Q: How can a small protein grip a surface where greasy leucines, valine and isoleucine lie among charged glutamates and lysines? It has to cover the nonpolar patches without stranding the polar groups beside them. That is the problem this site on a Streptomyces RidA family protein poses for a 75-residue minibinder.

Target sequence: MTSEAVRRVQSGSPWEESFGFARAVAAGDHVVVAGTTAFKGDVLYGDGDPYEQTKVAFTTALEAIGEFGLGIESVTRTRVHLAHSRDVDAVGRAHKELFDAVRPVTTLLVVQGFMDSRVLVSVELEAFRGQ

Starting binder: GKEYVLKKNGEEISLYEYLEENEIEDDYEDVEDLAKKMAKALGVKPIPIDGDRPLFFVKNKETGYSDLILLEEVN

The two are predicted to dock like this:
């Protein structure tokens, strides 16, 4: 059996090269997207604003699955990591705004923090190419 | 004046061609007006991203998934 070609997308982030990981990986019908923040290049969008950071981060992650021909309807799981528990409601509003029509399963965790102290949210998502 | 481009699933595409293909009026005054015209023609409500950048999820009937259409200012 050919292993269906595992396809990998890079975003040019130095972290991908330094730690040896991809922005997104498609293995057959399964697609996963690496932890994503509201940074685009050197610019952080939504500074001080976890609601905006969540939306920007997910938008970037959704663009990554678009590289594989998928869209938001294909998202089966999201994971949201946030630096401060007080931001849960703002993150939840952002998630609902984007995903209410799709309703992926989700895990939300408060973490100790991120490499840049201005980052309030990091997200991951998984998608599955439906039949 | 200000110029705008569209990103379709992260890939830059021509705004003019997109408006023409979707029969969207191109006599907009600003991004808010353009977003309103796009919303009307496409039948979807935009989600504002990072201030005033409108994000649209537009169903692609050929794939069954929505395209992510982001209107961005060029400068």

A: Every structure, contact and binding outcome here is a model's prediction, and none is an experimental result. The binder meets the target's helices and loops mainly through its strands. Binder I49 rests against target K55 and V56, F57 against target L62, I72 and L98, and L68 against target T59 and L62. Hydrogen bonds link binder P48, D50, Y65 and S66 to target K55, E52, G130 and E73, respectively.

Each mutant carries swaps in the binder and is compared with the current lead, the best design so far, which is initially the starting binder.

Q: What happens with R to P at position 53?

A: The mutant underperforms in silico. Binder R53, in the third strand, sits near target K40, so removing its positive charge might look helpful. However, proline has no backbone NH and fits poorly in most strands. That may be why the model cannot place this binder reliably.

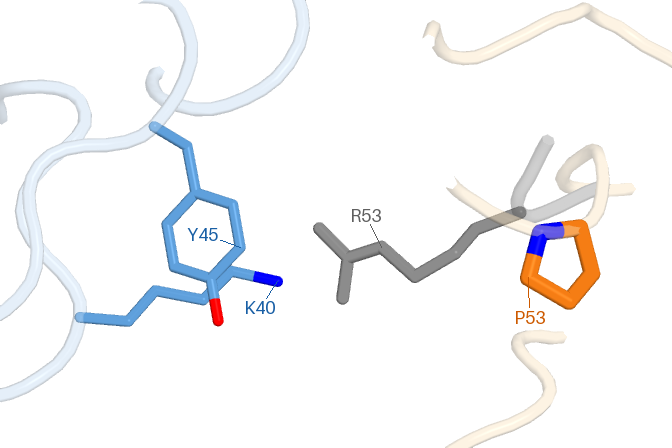
R to P at position 53 near target K40 and Y45, with the old side chain gray, the new one orange and target residues blue. In every panel, a dashed line is a polar contact in that particular model; the text follows the consensus of the predictions, so the two can differ.

Q: How about F to H at position 57 with K to L at position 59?

A: This pair underperforms by a wide margin in silico, leaving no trustworthy binding arrangement. In the starting binder, F57 covers target L62, I72 and L98, while K59, on the same strand, grazes target E73. Histidine is more polar than that patch probably favors, and leucine removes a positive charge near an acid, but their effects cannot be separated.

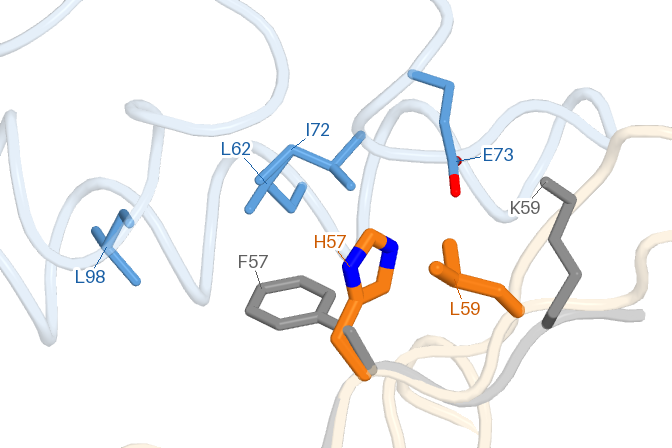
F to H at position 57 and K to L at position 59, overlaid on the earlier pose, with target L62, I72, E73 and L98.

Q: And Y to Q at position 65?

A: It underperforms in silico. Binder Y65, in the fourth strand, lies across target L70, G71, E73 and S74 and hydrogen-bonds to the G130 backbone. Glutamine instead bonds to target S74 and the G71 backbone, which apparently does not make up for the ring's broad coverage and original bond.

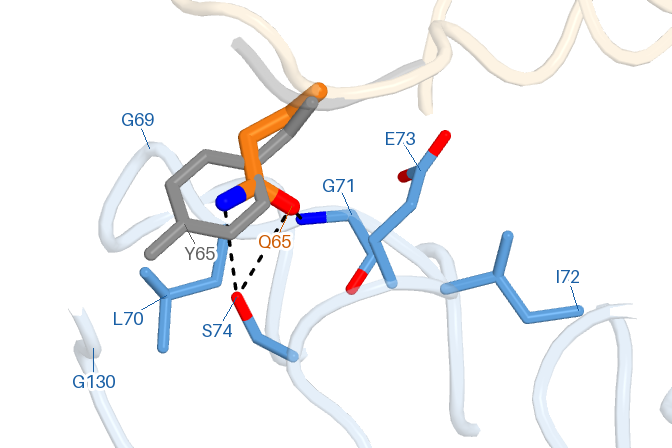
Y to Q at position 65, with target L70, G71, E73, S74 and G130.

Q: What does F to Y at position 57 do?

A: It outperforms the starting binder in silico and becomes the current lead. The ring stays against target I72, though it gives up side-chain contact with L62 and L98, and tyrosine adds a hydrogen bond to the L98 backbone. Elsewhere, binder I47 gains contact with target L98, and binder Y65 loses target G71. The likely benefit is a hydroxyl that satisfies a backbone group beside a greasy patch.

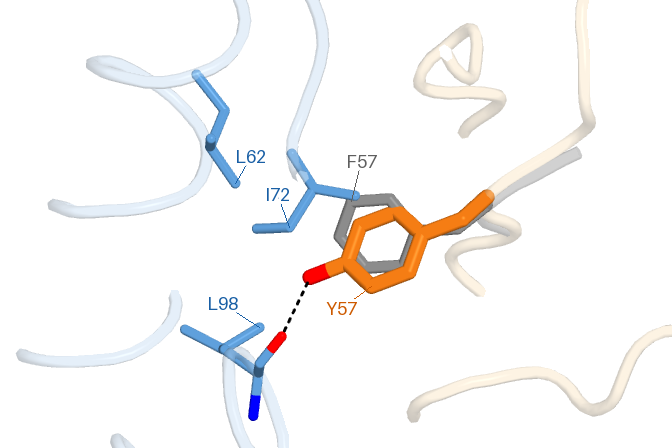
F to Y at position 57, with target L62, I72 and L98.

Q: With Y57 in place, how does D to N at position 50 fare?

A: The mutant underperforms the current lead in silico. Binder D50, in the second strand, touches target Y45 and makes a backbone hydrogen bond with target E52, despite their shared negative charge. Asparagine keeps the bond and removes the repulsion, but the Y45 contact disappears, as does that between binder I47 and target L98. Those losses may outweigh the relief.

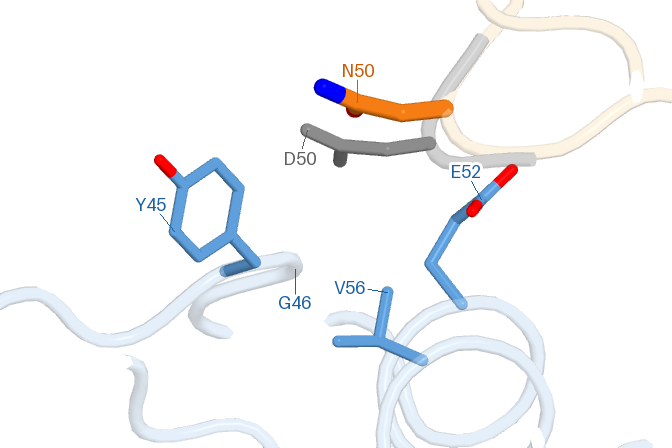
D to N at position 50, with target Y45, E52 and V56.

Q: What about S to L at position 66?

A: In silico it underperforms badly. Binder S66, in the fourth strand, holds target E73 through both backbone and side-chain hydrogen bonds. Leucine has no hydroxyl and takes more room, so it plausibly disrupts this close polar fit. The model finds no dependable placement for the mutant.

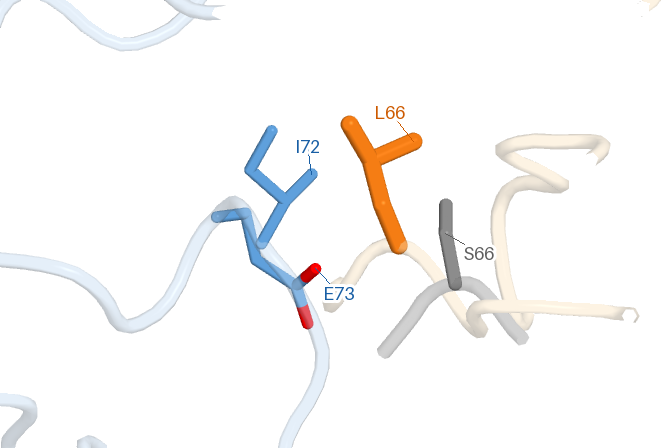
S to L at position 66, with target I72 and E73.

Q: Suppose D to A at position 50 accompanies S to L at position 66?

A: That mutant also underperforms heavily in silico, with its placement again uncertain. Alanine removes the acid near target E52, while leucine removes the hydroxyl serving target E73. Since L66 alone causes a large setback, all this says of alanine is that it provides no rescue.

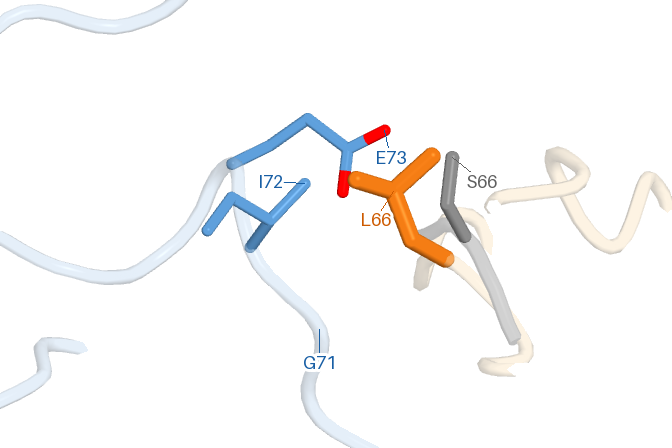
S to L at position 66 in the double mutant, overlaid on the earlier pose, with target G71, I72 and E73.

Q: How does P to F at position 54 do with L to V at position 70?

A: Together they outperform the current lead in silico, and both are carried forward. Binder position 54 has no consistent target contact before or after, and V70 only brushes target T59 and E63, where binder L70 had no lasting contact. Binder Y57 gains target L62, but binder I47 loses target L98. Binder D50 trades its Y45 contact and backbone bond for simple contact with target E52.

Replacing a strand proline and adding strand-friendly valine could improve the sheet's shape, though neither swap can be credited alone.

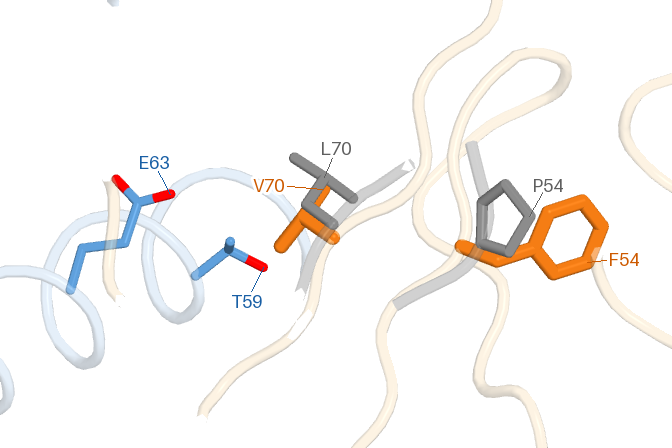
P to F at position 54 and L to V at position 70, with target T59 and E63.

Q: What comes of P to A at position 46 with D to N at position 50?

A: The mutant roughly matches the current lead in silico, so neither swap is adopted here. Binder position 46, in a loop, has no regular target contact with either residue. N50 keeps touching target E52 and replaces repulsion with a hydrogen bond, while binder I49 loses target V56. The swaps could be individually neutral or could cancel out.

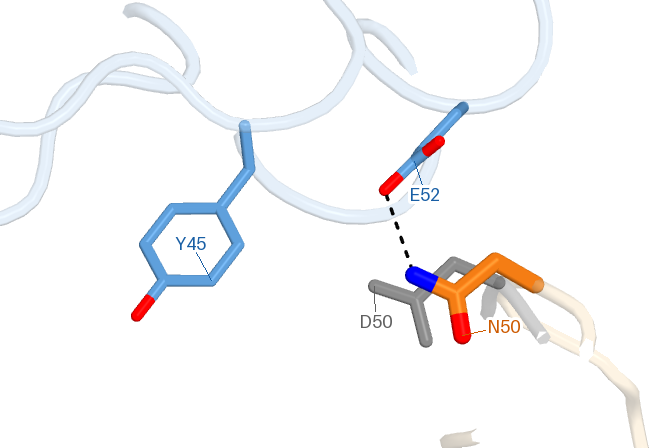
D to N at position 50 in the double mutant, with target Y45 and E52.

Q: And I to L at position 47?

A: It underperforms sharply in silico. Binder I47, in the second strand, leans on target E97, and with leucine the model cannot settle on a binding arrangement. The two residues are isomers, so shape is the likely issue: isoleucine branches next to the backbone, which suits strands and may help position its neighbors.

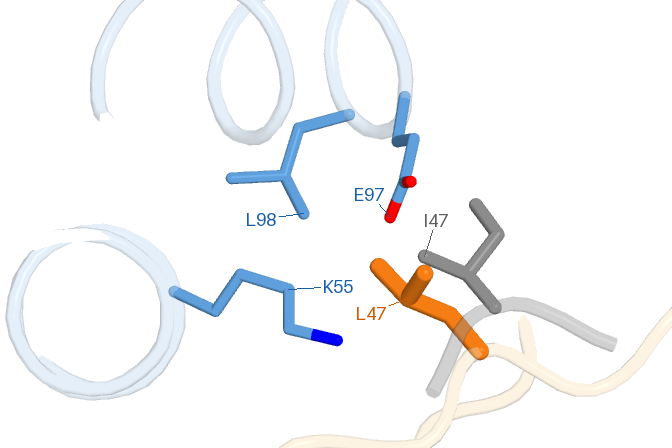
I to L at position 47, with target K55, E97 and L98.

Q: How does R to Y at position 53 turn out?

A: This one underperforms in silico. In the current lead, binder R53 touches target Y45 while lying near K40. Tyrosine retains the Y45 contact and hydrogen-bonds to K40, and binder E72 gains a bond to target Y45. These changes look favorable, so the contacts do not explain the result.

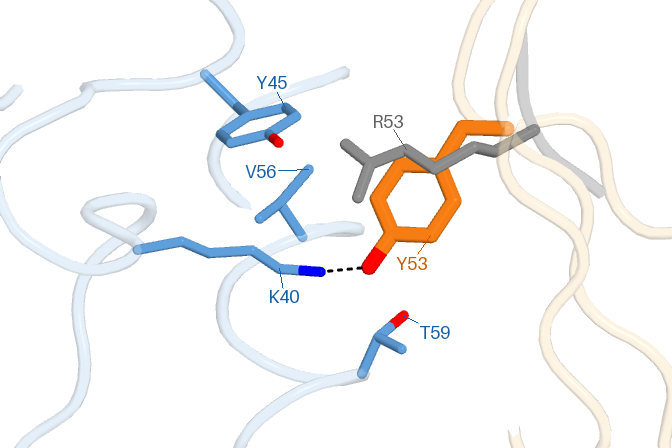
R to Y at position 53, with target K40, Y45, V56 and T59.

Q: What about P to A at position 46 by itself?

A: It outperforms the current lead in silico and takes its place. Neither residue keeps contact with the target, so the effect is presumably indirect, perhaps a less constrained loop leading into the second strand. The result also suggests that N50 cancels this benefit when the two are paired.

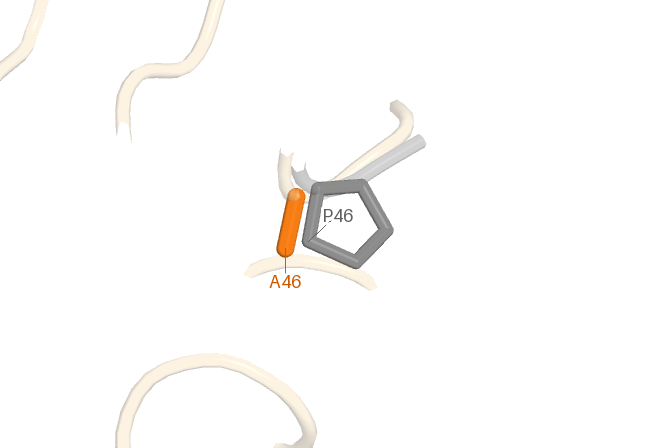
P to A at position 46, with no target residue close enough to be drawn.

Q: With A46 retained, what does V to H at position 70 do?

A: The mutant underperforms severely in silico. Like valine, histidine only skims target T59 and E63, and it also just reaches K40. Binder R53 leaves target K40 and forms a salt bridge with target E52, and binder K59 forms one with target E73. Meanwhile, binder I49 loses target V56 and T59. The larger, polar ring may shift the sheet, sacrificing snug contact that salt bridges cannot replace.

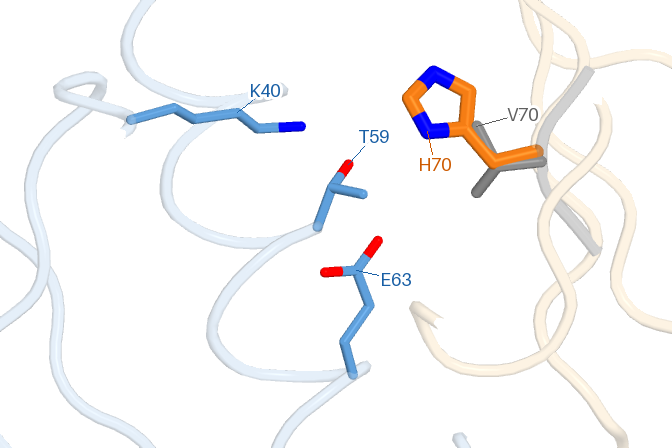
V to H at position 70, with target K40, T59 and E63.

Q: And K to N at position 59?

A: In silico, it underperforms the current lead. Binder K59 makes only glancing contact with target E73, and the shorter, neutral asparagine has no stable target contact. Binder Y65 also loses target S74. A long positive side chain may help hold this edge near the glutamate.

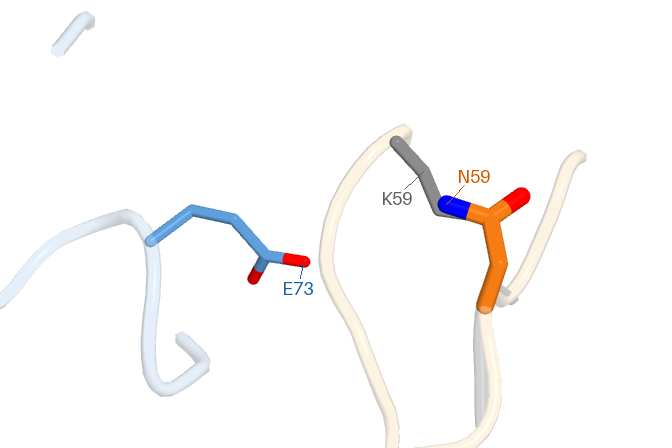
K to N at position 59, with target E73.

Q: How do V to I at position 31 and R to Q at position 53 fare together?

A: They underperform in silico. Binder position 31, in the second helix, has no persistent target contact either way. Q53 replaces the repulsion with a hydrogen bond to target K40 but loses Y45, while binder L55 gains target T59. The drop fits the other swaps at position 53, although I31 could contribute.

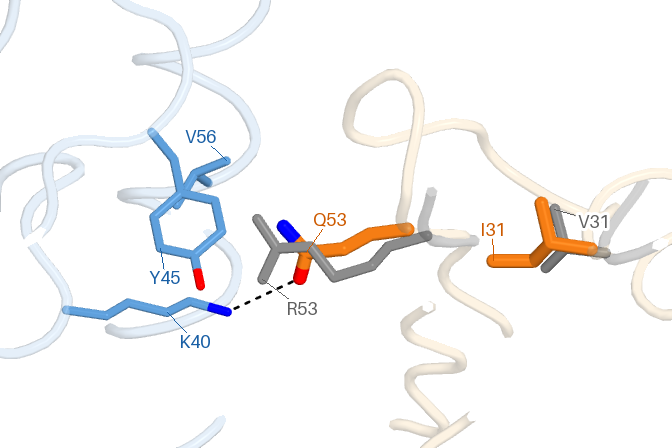
R to Q at position 53 and V to I at position 31, with target K40, Y45 and V56.

Q: What happens with R to M at position 53?

A: Methionine underperforms arginine in silico. It preserves contact with target Y45 and removes the positive charge near K40. Binder L55 gains target T59 as binder I49 loses it. No single lost contact explains all the results at position 53; arginine's charge may suit the acidic surroundings, including the binder's own.

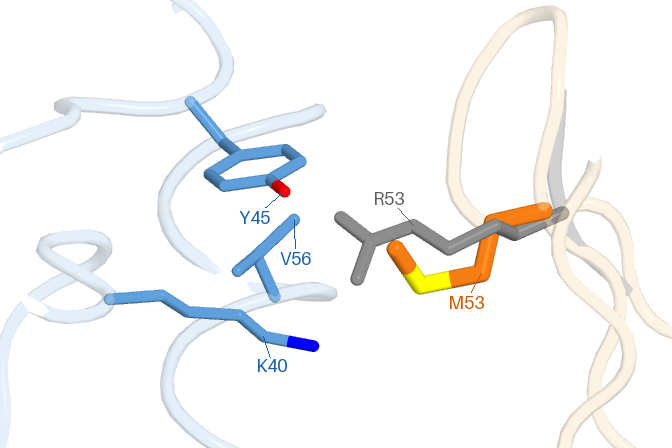
R to M at position 53, with target K40, Y45 and V56.

Q: What about Y to F at position 65?

A: The swap underperforms in silico. Phenylalanine still covers target L70 and picks up R129, but loses S74 and, lacking a hydroxyl, the bond to the G130 backbone. Alongside the glutamine result, this suggests that the position needs both ring and hydroxyl.

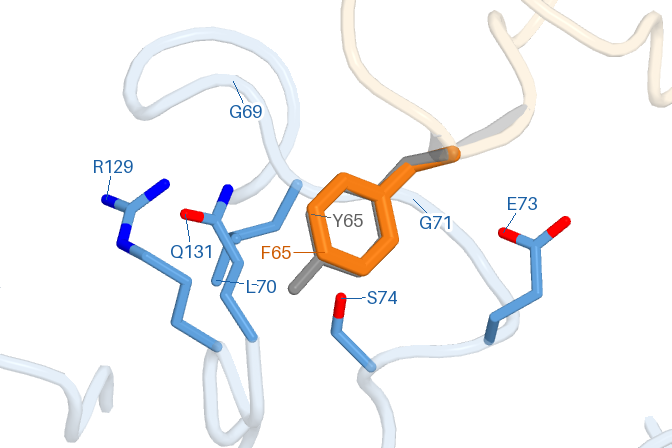
Y to F at position 65, with target L70, S74 and R129.

Q: Which design comes out best overall?

A: It is the one combining P to A at position 46, P to F at position 54, F to Y at position 57 and L to V at position 70. It far outperforms the starting binder in silico, and its interface is predicted with confidence.

Final binder: GKEYVLKKNGEEISLYEYLEENEIEDDYEDVEDLAKKMAKALGVKAIPIDGDRFLFYVKNKETGYSDLIVLEEVN

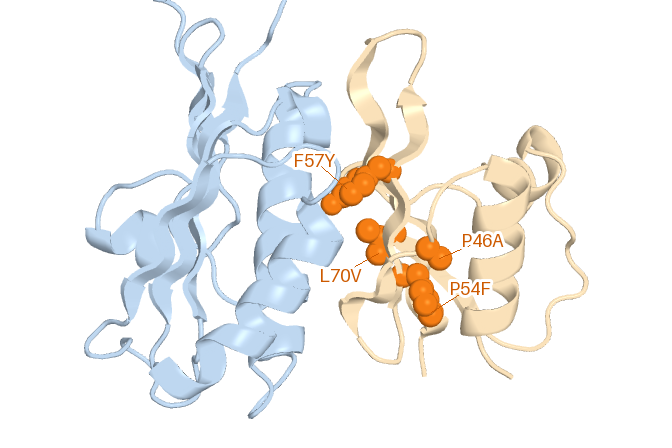
The final complex, with the target pale blue, the binder pale orange and side chains that differ from the start as orange spheres.

Q: What does this target want from a binder?

A: The predictions favor nonpolar coverage edged with well-placed hydroxyls. Binder Y57 covers target L62 and I72 and bonds to the L98 backbone, while binder Y65 covers target L70 and S74 and bonds to the G130 backbone. Tyrosine beats phenylalanine at both. Small, polar S66 suits target E73. Binder I49 against target K55, V56 and T59, and L68 against target L62 and E63, supply aliphatic contact, and P48 keeps its backbone bond to target K55, though these positions are untested.

Around that core, the predictions favor binder I47, A46, the F54 and V70 pair, and the charged D50, R53 and K59. They argue against leucine at 47 or 66, histidine at 70 and proline at 46 or 53. They also caution against neutralizing a residue merely because a like charge is near, or accepting new polar bonds at the cost of close nonpolar contact.